The starting design was a 63-residue minibinder that laid a helix and the edge of a sheet against a bacterial PD(D/E)XK endonuclease domain-containing protein. All structures and binding outcomes here were computed, not measured.

Target: MEFRDSASYGKRQEYIAVAELLKHNFDVYMTLVDDQGIDCVIRINHTRYLDVQIKARSKQAIPKDWAYYPRLQVPEGRNNHFFILYSEGANSYWTFPSSDIIRLANEQGTNVSMNRTGDNAGKYAIRAAGYSTVNDKCTPFPRFDKYRDENGFALIK

Starting binder: MKAKIYIYKTPTGNFIIDIKYNGKQLILPLPGNSLEEVKEIAKQFAEVFLKTGIEAEIEEFEI

Folding the sequences together gives this model.
């Protein structure tokens, strides 16, 4: 089966991540307009709502980019904003509190960085897994295991 | 418990995928997709559940 274009396929991969949230019994509300960088809202209780941005990388991307998430607009000063990163190629999810992304970008050697110049100045990038051309395998970096899969979903509270 | 994944065909020929699990629901309108594309998409959603041993069924309907 052929899918239409890569943008349409990529958007569907984001919905796969939402279905994963549904499977984990989260109360998920999808946004109708994509104007705030918020793909869904997770309701924890009547006074606590979490803004979630989802980024997905499909196997249709080149293998070295299967778990590379560039140009992230990460809001500052938020304790209720998360990124959920999905990689089809690594068969993994990562859930990052936005404050953790900012902190990791300020540490050396974390695979999280912030662009300092150009049109993307102030935007973040995360590489969550490494691709081996020898093994044709995308392997999650152990340093992010606390954000990965069940460990990461447990941070949503 | 079991995931239910429904494919609905509307009178205008558009498709909707409706996923129900544990009292929760996710509805995805898929305008412009063919039935074959929608079936493949539904299989991807079923795999979200099946990969962890949760039964998932796909059913097709017209409305």
């Amino acid at each position: 089966m052929e899918f239409r274009d890569s943008a349409s396929y990529g958007k569907r991969q984001e919905y796969i991540a939402v279905a994963e949230l549904l499977k984990h019994n989260f109360d998920v509300y999808m946004t109708l307009v994509d104007d705030q960088g918020i793909d869904c809202v997770i309701r924890i209780n009547h006074t606590r709502y979490l803004d979630v941005q989802i980024k997905a990388r499909s196997k249709q991307a080149i293998p070295k980019d299967w778990a590379y998430y560039p140009r992230l607009q990460v809001p500052e000063g938020r304790n209720n904003h998360f990124f959920i990163l999905y990689s089809e190629g690594a068969n993994s999810y990562w859930t990052f509190p936005s404050s953790d992304i900012i902190r990791l970008a300020n540490e050396q050697g974390t695979n999280v960085s912030m662009n300092r110049t150009g049109d993307n100045a102030g935007k973040y990038a995360i590489r969550a897994a490494g691709y081996s051309t020898v093994n044709d395998k995308c392997t999650p970096f152990p340093r992010f295991d606390k954000y990965r899969d069940e460990n990461g979903f447990a941070l949503i509270k | 418990m079991k995931a239910k994944i429904y494919i609905y065909k509307t009178p205008t020929g558009n498709f909707i995928i409706d996923i129900k699990y544990n009292g929760k629901q996710l509805i995805l309108p898929l305008p412009g997709n063919s039935l074959e594309e929608v079936k493949e998409i539904a299989k991807q959603f079923a795999e979200v559940f099946l990969k962890t041993g949760i039964e998932a069924e796909i059913e097709e309907f017209e409305i």

The binder's helix ran along the target helix spanning Arg12 to Lys23. Its third strand reached from that helix to the target loop carrying Asn25 and Asp27. Each mutant was compared with the baseline, the best design up to that point.

## Mutant 1: position 19

With isoleucine 19 swapped to methionine, predicted affinity rose sharply. On the binder's second strand, Ile19 had only grazed target Leu22, whereas Met19 packed against both Ala19 and Leu22. The longer, flexible side chain probably reached this hydrophobic patch more easily, though nearby contacts shifted too. This became the baseline.

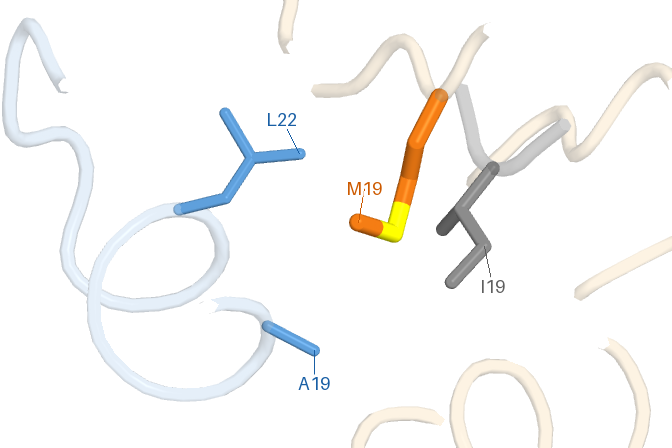
Isoleucine 19 to methionine beside target Ala19 and Leu22, with the old side chain gray, the new one orange and target residues blue. Each close-up shows one of several predicted models, with close polar atoms joined by dashes; the discussion ignores those that don't recur across predictions.

## Mutant 2: position 24

Lysine 24 to arginine came out much worse in the prediction. Lys24, on the third strand, had rested against target Asn25 and formed a salt bridge with Asp27. Arginine kept the charge, but the model could not place the mutant reliably, so keeping the charge was apparently not enough.

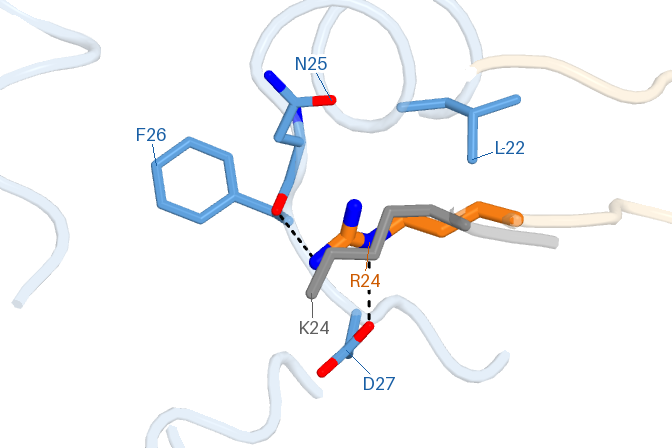
Lysine 24 to arginine near target Leu22, Asn25, Phe26 and Asp27.

## Mutant 3: position 45

The phenylalanine 45 to serine mutant showed essentially unchanged predicted binding and was not kept. The helix lost a ring that had packed on target Tyr15 and Ala19, and serine only brushed Ile16 and Ala19. Binder Leu26 and Phe49 picked up target Leu22, which may have compensated.

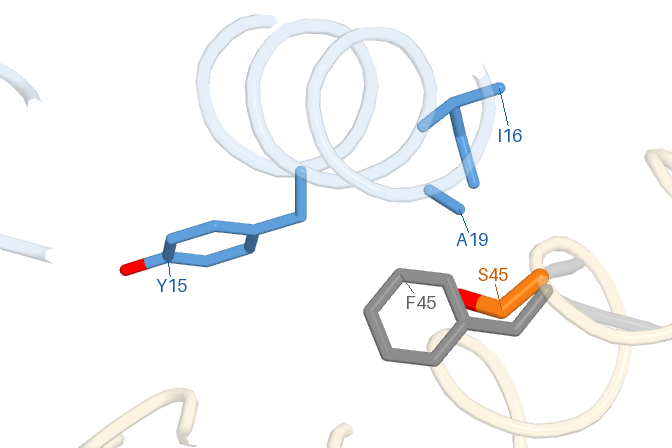
Phenylalanine 45 to serine near target Tyr15, Ile16 and Ala19.

## Mutant 4: positions 12 and 24

According to the prediction, threonine 12 to serine plus lysine 24 to arginine made the binder far worse at holding the target. Loop position 12 had no lasting contact either way. Arg24 kept the salt bridge to target Asp27 and hydrogen-bonded to Asn25's backbone, while binder Ile41 lost target Tyr15. These contacts hardly explain so large a drop.

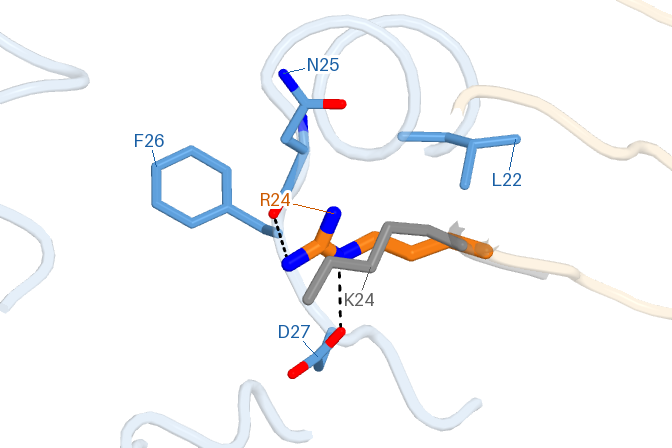
Lysine 24 to arginine beside target Asn25, Phe26 and Asp27.

## Mutant 5: position 24

Lysine 24 to tyrosine was expected to bind far less well than the baseline. No dependable pose emerged. A neutral aromatic ring cannot replace the salt bridge to target Asp27, which plausibly contributed.

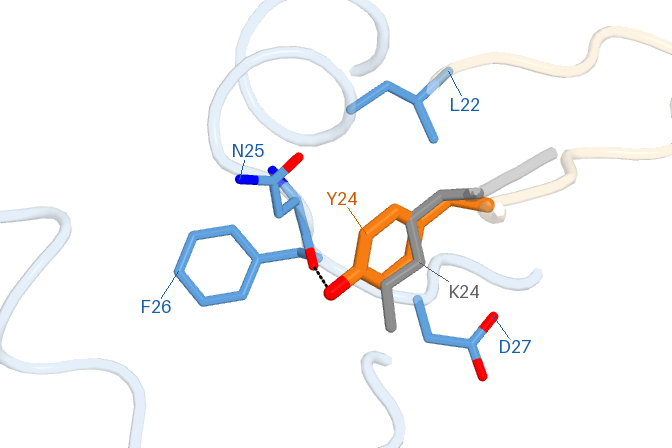
Lysine 24 to tyrosine near target Asn25, Phe26 and Asp27.

## Mutant 6: position 12

With threonine 12 to serine alone, predicted affinity held steady, and the baseline stayed. Neither side chain made regular contact with the target. That points to arginine as the trouble in mutant 4.

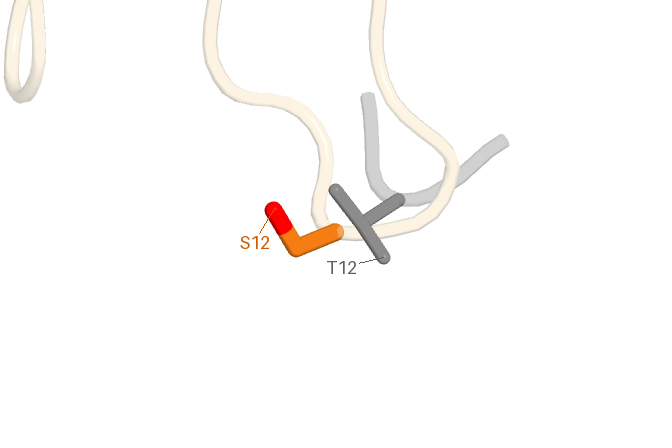
Threonine 12 to serine, with no target residue close enough to draw.

## Mutant 7: position 54

For isoleucine 54 to aspartate, the computed verdict was much worse. Ile54, in the loop after the binder's helix, had packed against target Lys23, and the mutant had no trustworthy placement. An acid beside a lysine looks attractive, but much of a lysine is hydrocarbon, and nonpolar contact probably mattered more here.

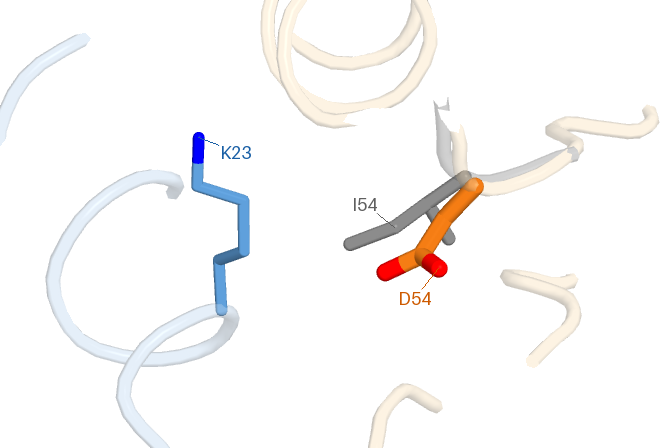
Isoleucine 54 to aspartate near target Lys23, laid onto the earlier design's pose.

## Mutant 8: position 49

The phenylalanine 49 to leucine mutant showed far poorer predicted binding. Phe49, on the helix, had also lain against target Lys23, and without it the pose became uncertain. Leucine is still hydrophobic, so the ring's size or flat face may have been needed.

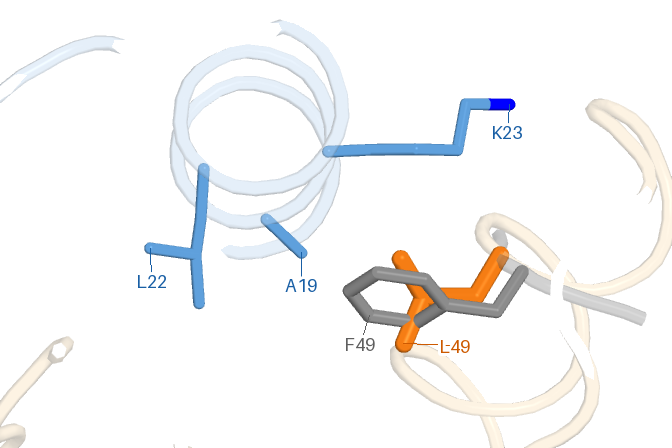
Phenylalanine 49 to leucine near target Ala19, Leu22 and Lys23, laid onto the earlier design's pose.

## Mutant 9: position 40

In the model, glutamate 40 to proline left the binder much worse at holding the target. Glu40 had scarcely reached target Arg12, yet the mutant found no convincing pose. Proline lacks the backbone NH used in helical hydrogen bonds, so it probably disturbed the binding helix.

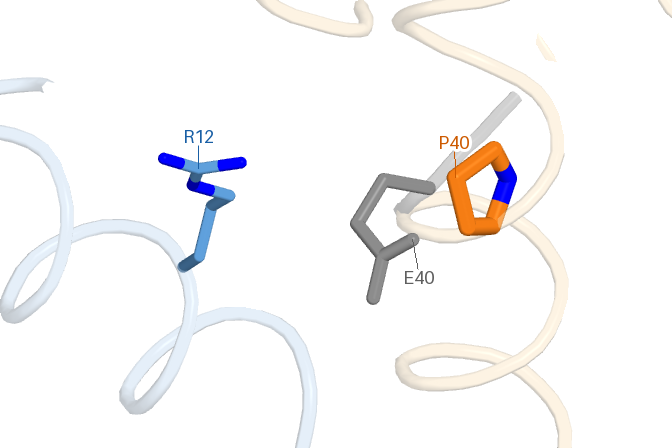
Glutamate 40 to proline near target Arg12, laid onto the earlier design's pose.

## Mutant 10: positions 24 and 41

Lysine 24 to arginine with isoleucine 41 to leucine was predicted to roughly match the baseline, and was not carried forward. Arg24 kept target Asp27, packed on Leu22 and hydrogen-bonded to the backbone of Asn25 and Phe26. In the helix, Leu41 kept target Arg12 but lost Tyr15, while binder Asn33 and Gln44 gained hydrogen bonds to target Arg12 and Gln13, respectively. Since arginine alone had fared badly, leucine seems to have offset its cost.

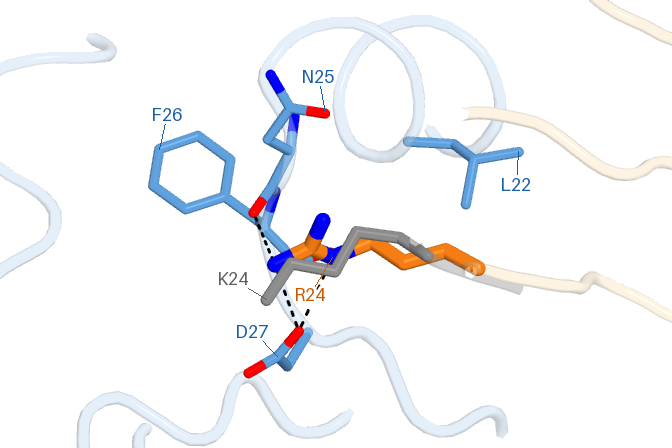
Lysine 24 to arginine beside target Leu22, Asn25, Phe26 and Asp27.

## Mutant 11: positions 20 and 26

With lysine 20 to isoleucine and leucine 26 to methionine, predicted affinity fell steeply. Lys20, on the second strand, had only skimmed target Leu22, while Leu26, on the third, had packed on Val18, Val28 and Met30. Disturbing that hydrophobic fit is a possible cause, but the pose was unreliable and neither swap was tried alone.

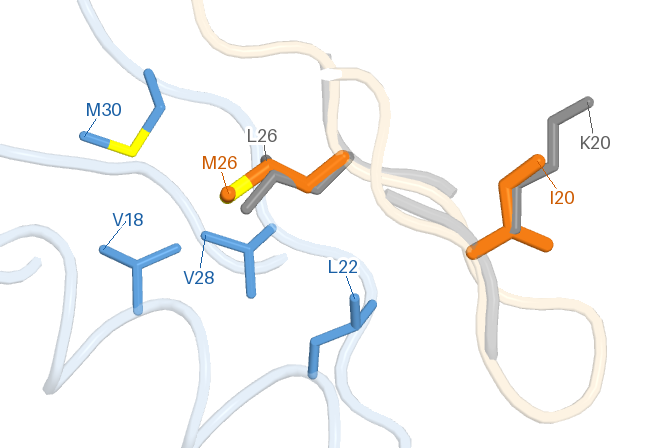
Leucine 26 to methionine and lysine 20 to isoleucine near target Val18, Leu22, Val28 and Met30.

## Mutant 12: positions 33 and 41

In a word, the prediction for asparagine 33 to tryptophan with isoleucine 41 to leucine was better. Loop residue Asn33 had made no stable contact, whereas Trp33 packed on target Tyr15. Leu41 touched target Arg12 and Tyr15 as isoleucine had, and binder Gln44 gained a hydrogen bond to Arg12. Both swaps entered the baseline.

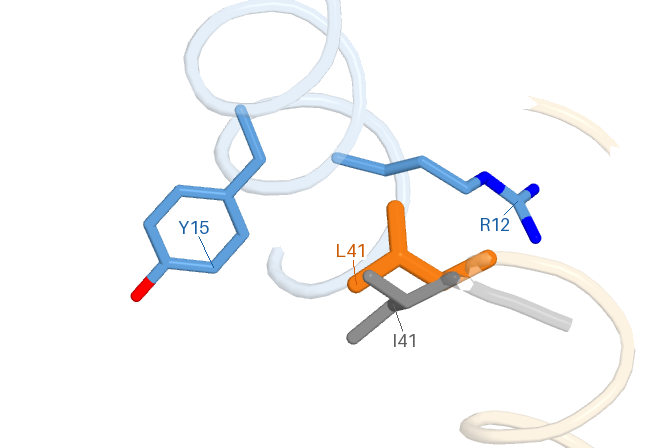
Isoleucine 41 to leucine beside target Arg12 and Tyr15.

## Mutant 13: position 33

The reversal, tryptophan 33 to asparagine, showed poorer predicted binding. Packing on target Tyr15 gave way to a faint touch on Arg12, and binder Gln44 lost its hydrogen bond. With Leu41 unchanged, this isolated a contribution from tryptophan, presumably its broad ring covering the tyrosine. Trp33 stayed.

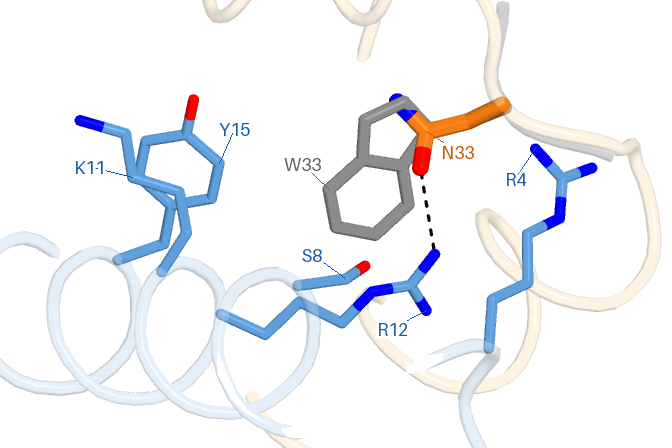
Tryptophan 33 to asparagine near target Lys11, Arg12 and Tyr15.

## Mutant 14: position 52

According to the prediction, threonine 52 to serine made the binder better at holding the target. At the helix's end, serine kept the hydrogen bond to target Lys23 and also packed against it, perhaps because dropping a methyl group allowed a closer fit. Binder Lys51 lost its salt bridge to target Glu20, but also its unfavorable closeness to Lys23. Ser52 joined the baseline.

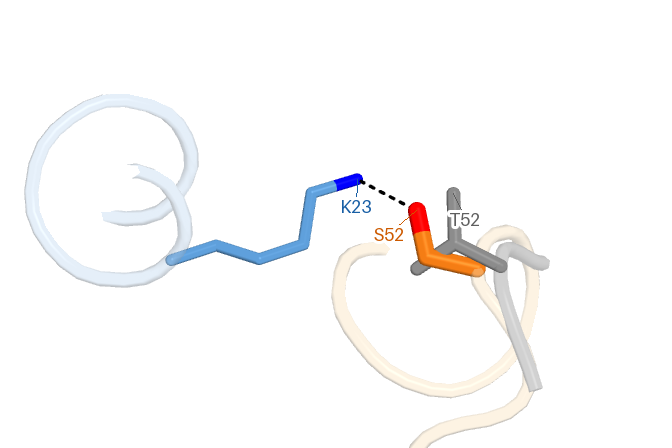
Threonine 52 to serine beside target Lys23.

## Mutant 15: position 35

Leucine 35 to arginine was expected to bind about as well as the baseline, and was set aside. Neither residue at this helix position engaged the target consistently, which probably explains why adding a charge mattered so little.

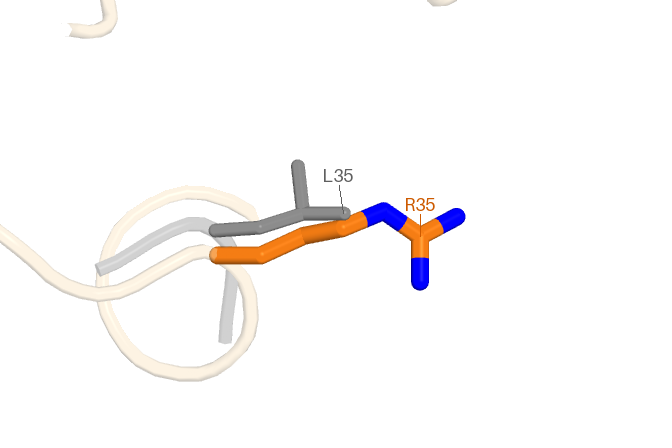
Leucine 35 to arginine, with no target residue near enough to draw.

## Mutant 16: position 28

After leucine 28 to isoleucine, predicted affinity was maintained, and the baseline stood. Both isomers packed on target Tyr15 from the third strand, suggesting that branching mattered little there.

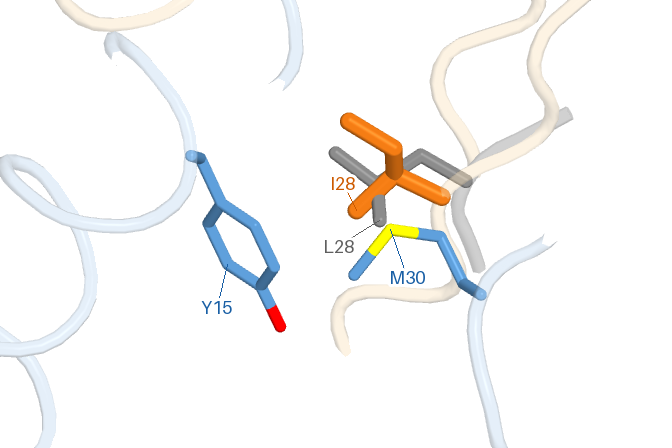
Leucine 28 to isoleucine near target Tyr15 and Met30.

## Mutant 17: positions 33 and 49

Tryptophan 33 to lysine with phenylalanine 49 to aspartate earned a far worse prediction, with no reliable pose. Charges replaced both the ring against target Arg12 and Tyr15 and the ring against Lys23. Their shares cannot be separated, though earlier replacements of either ring had also hurt.

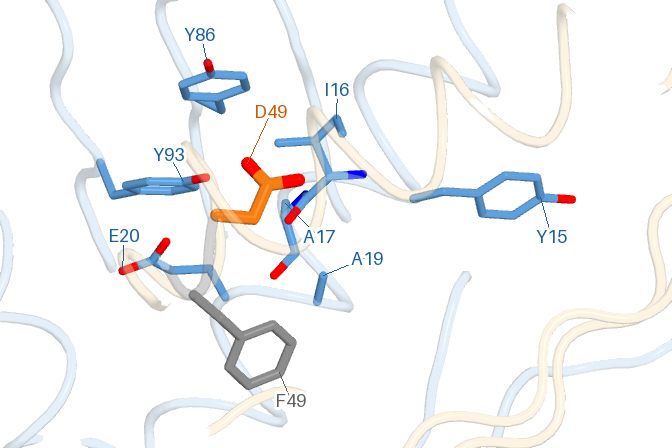
Phenylalanine 49 to aspartate near target Tyr15, Ile16, Ala19 and Glu20, laid onto the earlier design's pose.

## Mutant 18: position 44

The glutamine 44 to alanine mutant showed about the same predicted binding and was not adopted. Both helix residues packed on target Ile16, so glutamine's amide appeared dispensable in this baseline.

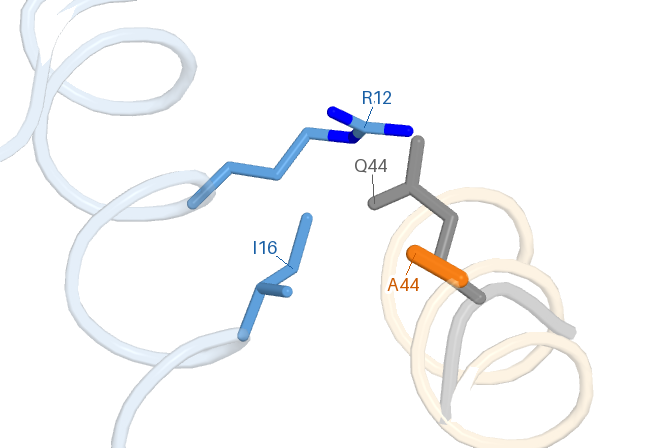
Glutamine 44 to alanine near target Arg12 and Ile16.

## The final design and what the target wants

The best design was mutant 14, carrying Met19, Trp33, Leu41 and Ser52. It was predicted to bind far better than the start, with a confidently modelled interface.

Final binder: MKAKIYIYKTPTGNFIIDMKYNGKQLILPLPGWSLEEVKELAKQFAEVFLKSGIEAEIEEFEI

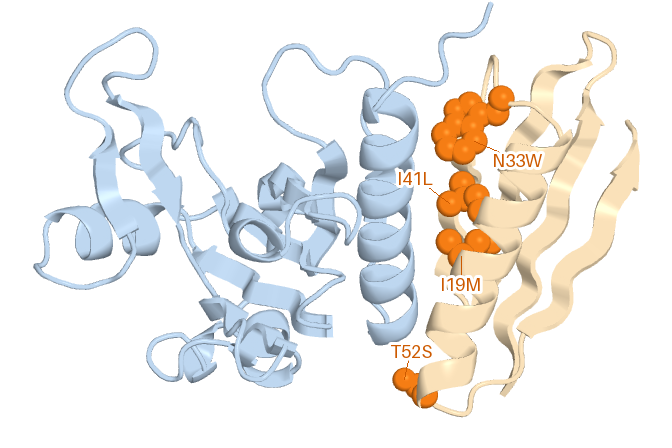
The final complex, with the target pale blue, the binder pale orange and side chains that differ from the start as orange spheres.

The predictions favor nonpolar cover along the target helix: methionine at binder position 19 against Ala19 and Leu22, and tryptophan at 33, alongside Leu41, against Arg12 and Tyr15. Around target Lys23, they favor an aromatic ring at 49, a hydrophobe at 54 and a small hydroxyl side chain at 52, with binder Val48 supplying a backbone hydrogen bond. Lysine was the safest partner for target Asp27 at position 24, since arginine was tolerated only with Leu41. Binder Leu26, against target Val18 and Met30, is worth keeping, on less direct evidence.

Binder positions 12, 28, 35, 44 and 45 each accepted the one swap tried. The predictions argue against proline in the binding helix, tyrosine at 24, losing the rings at 33 or 49, and trading the packing around target Lys23 for negative charge.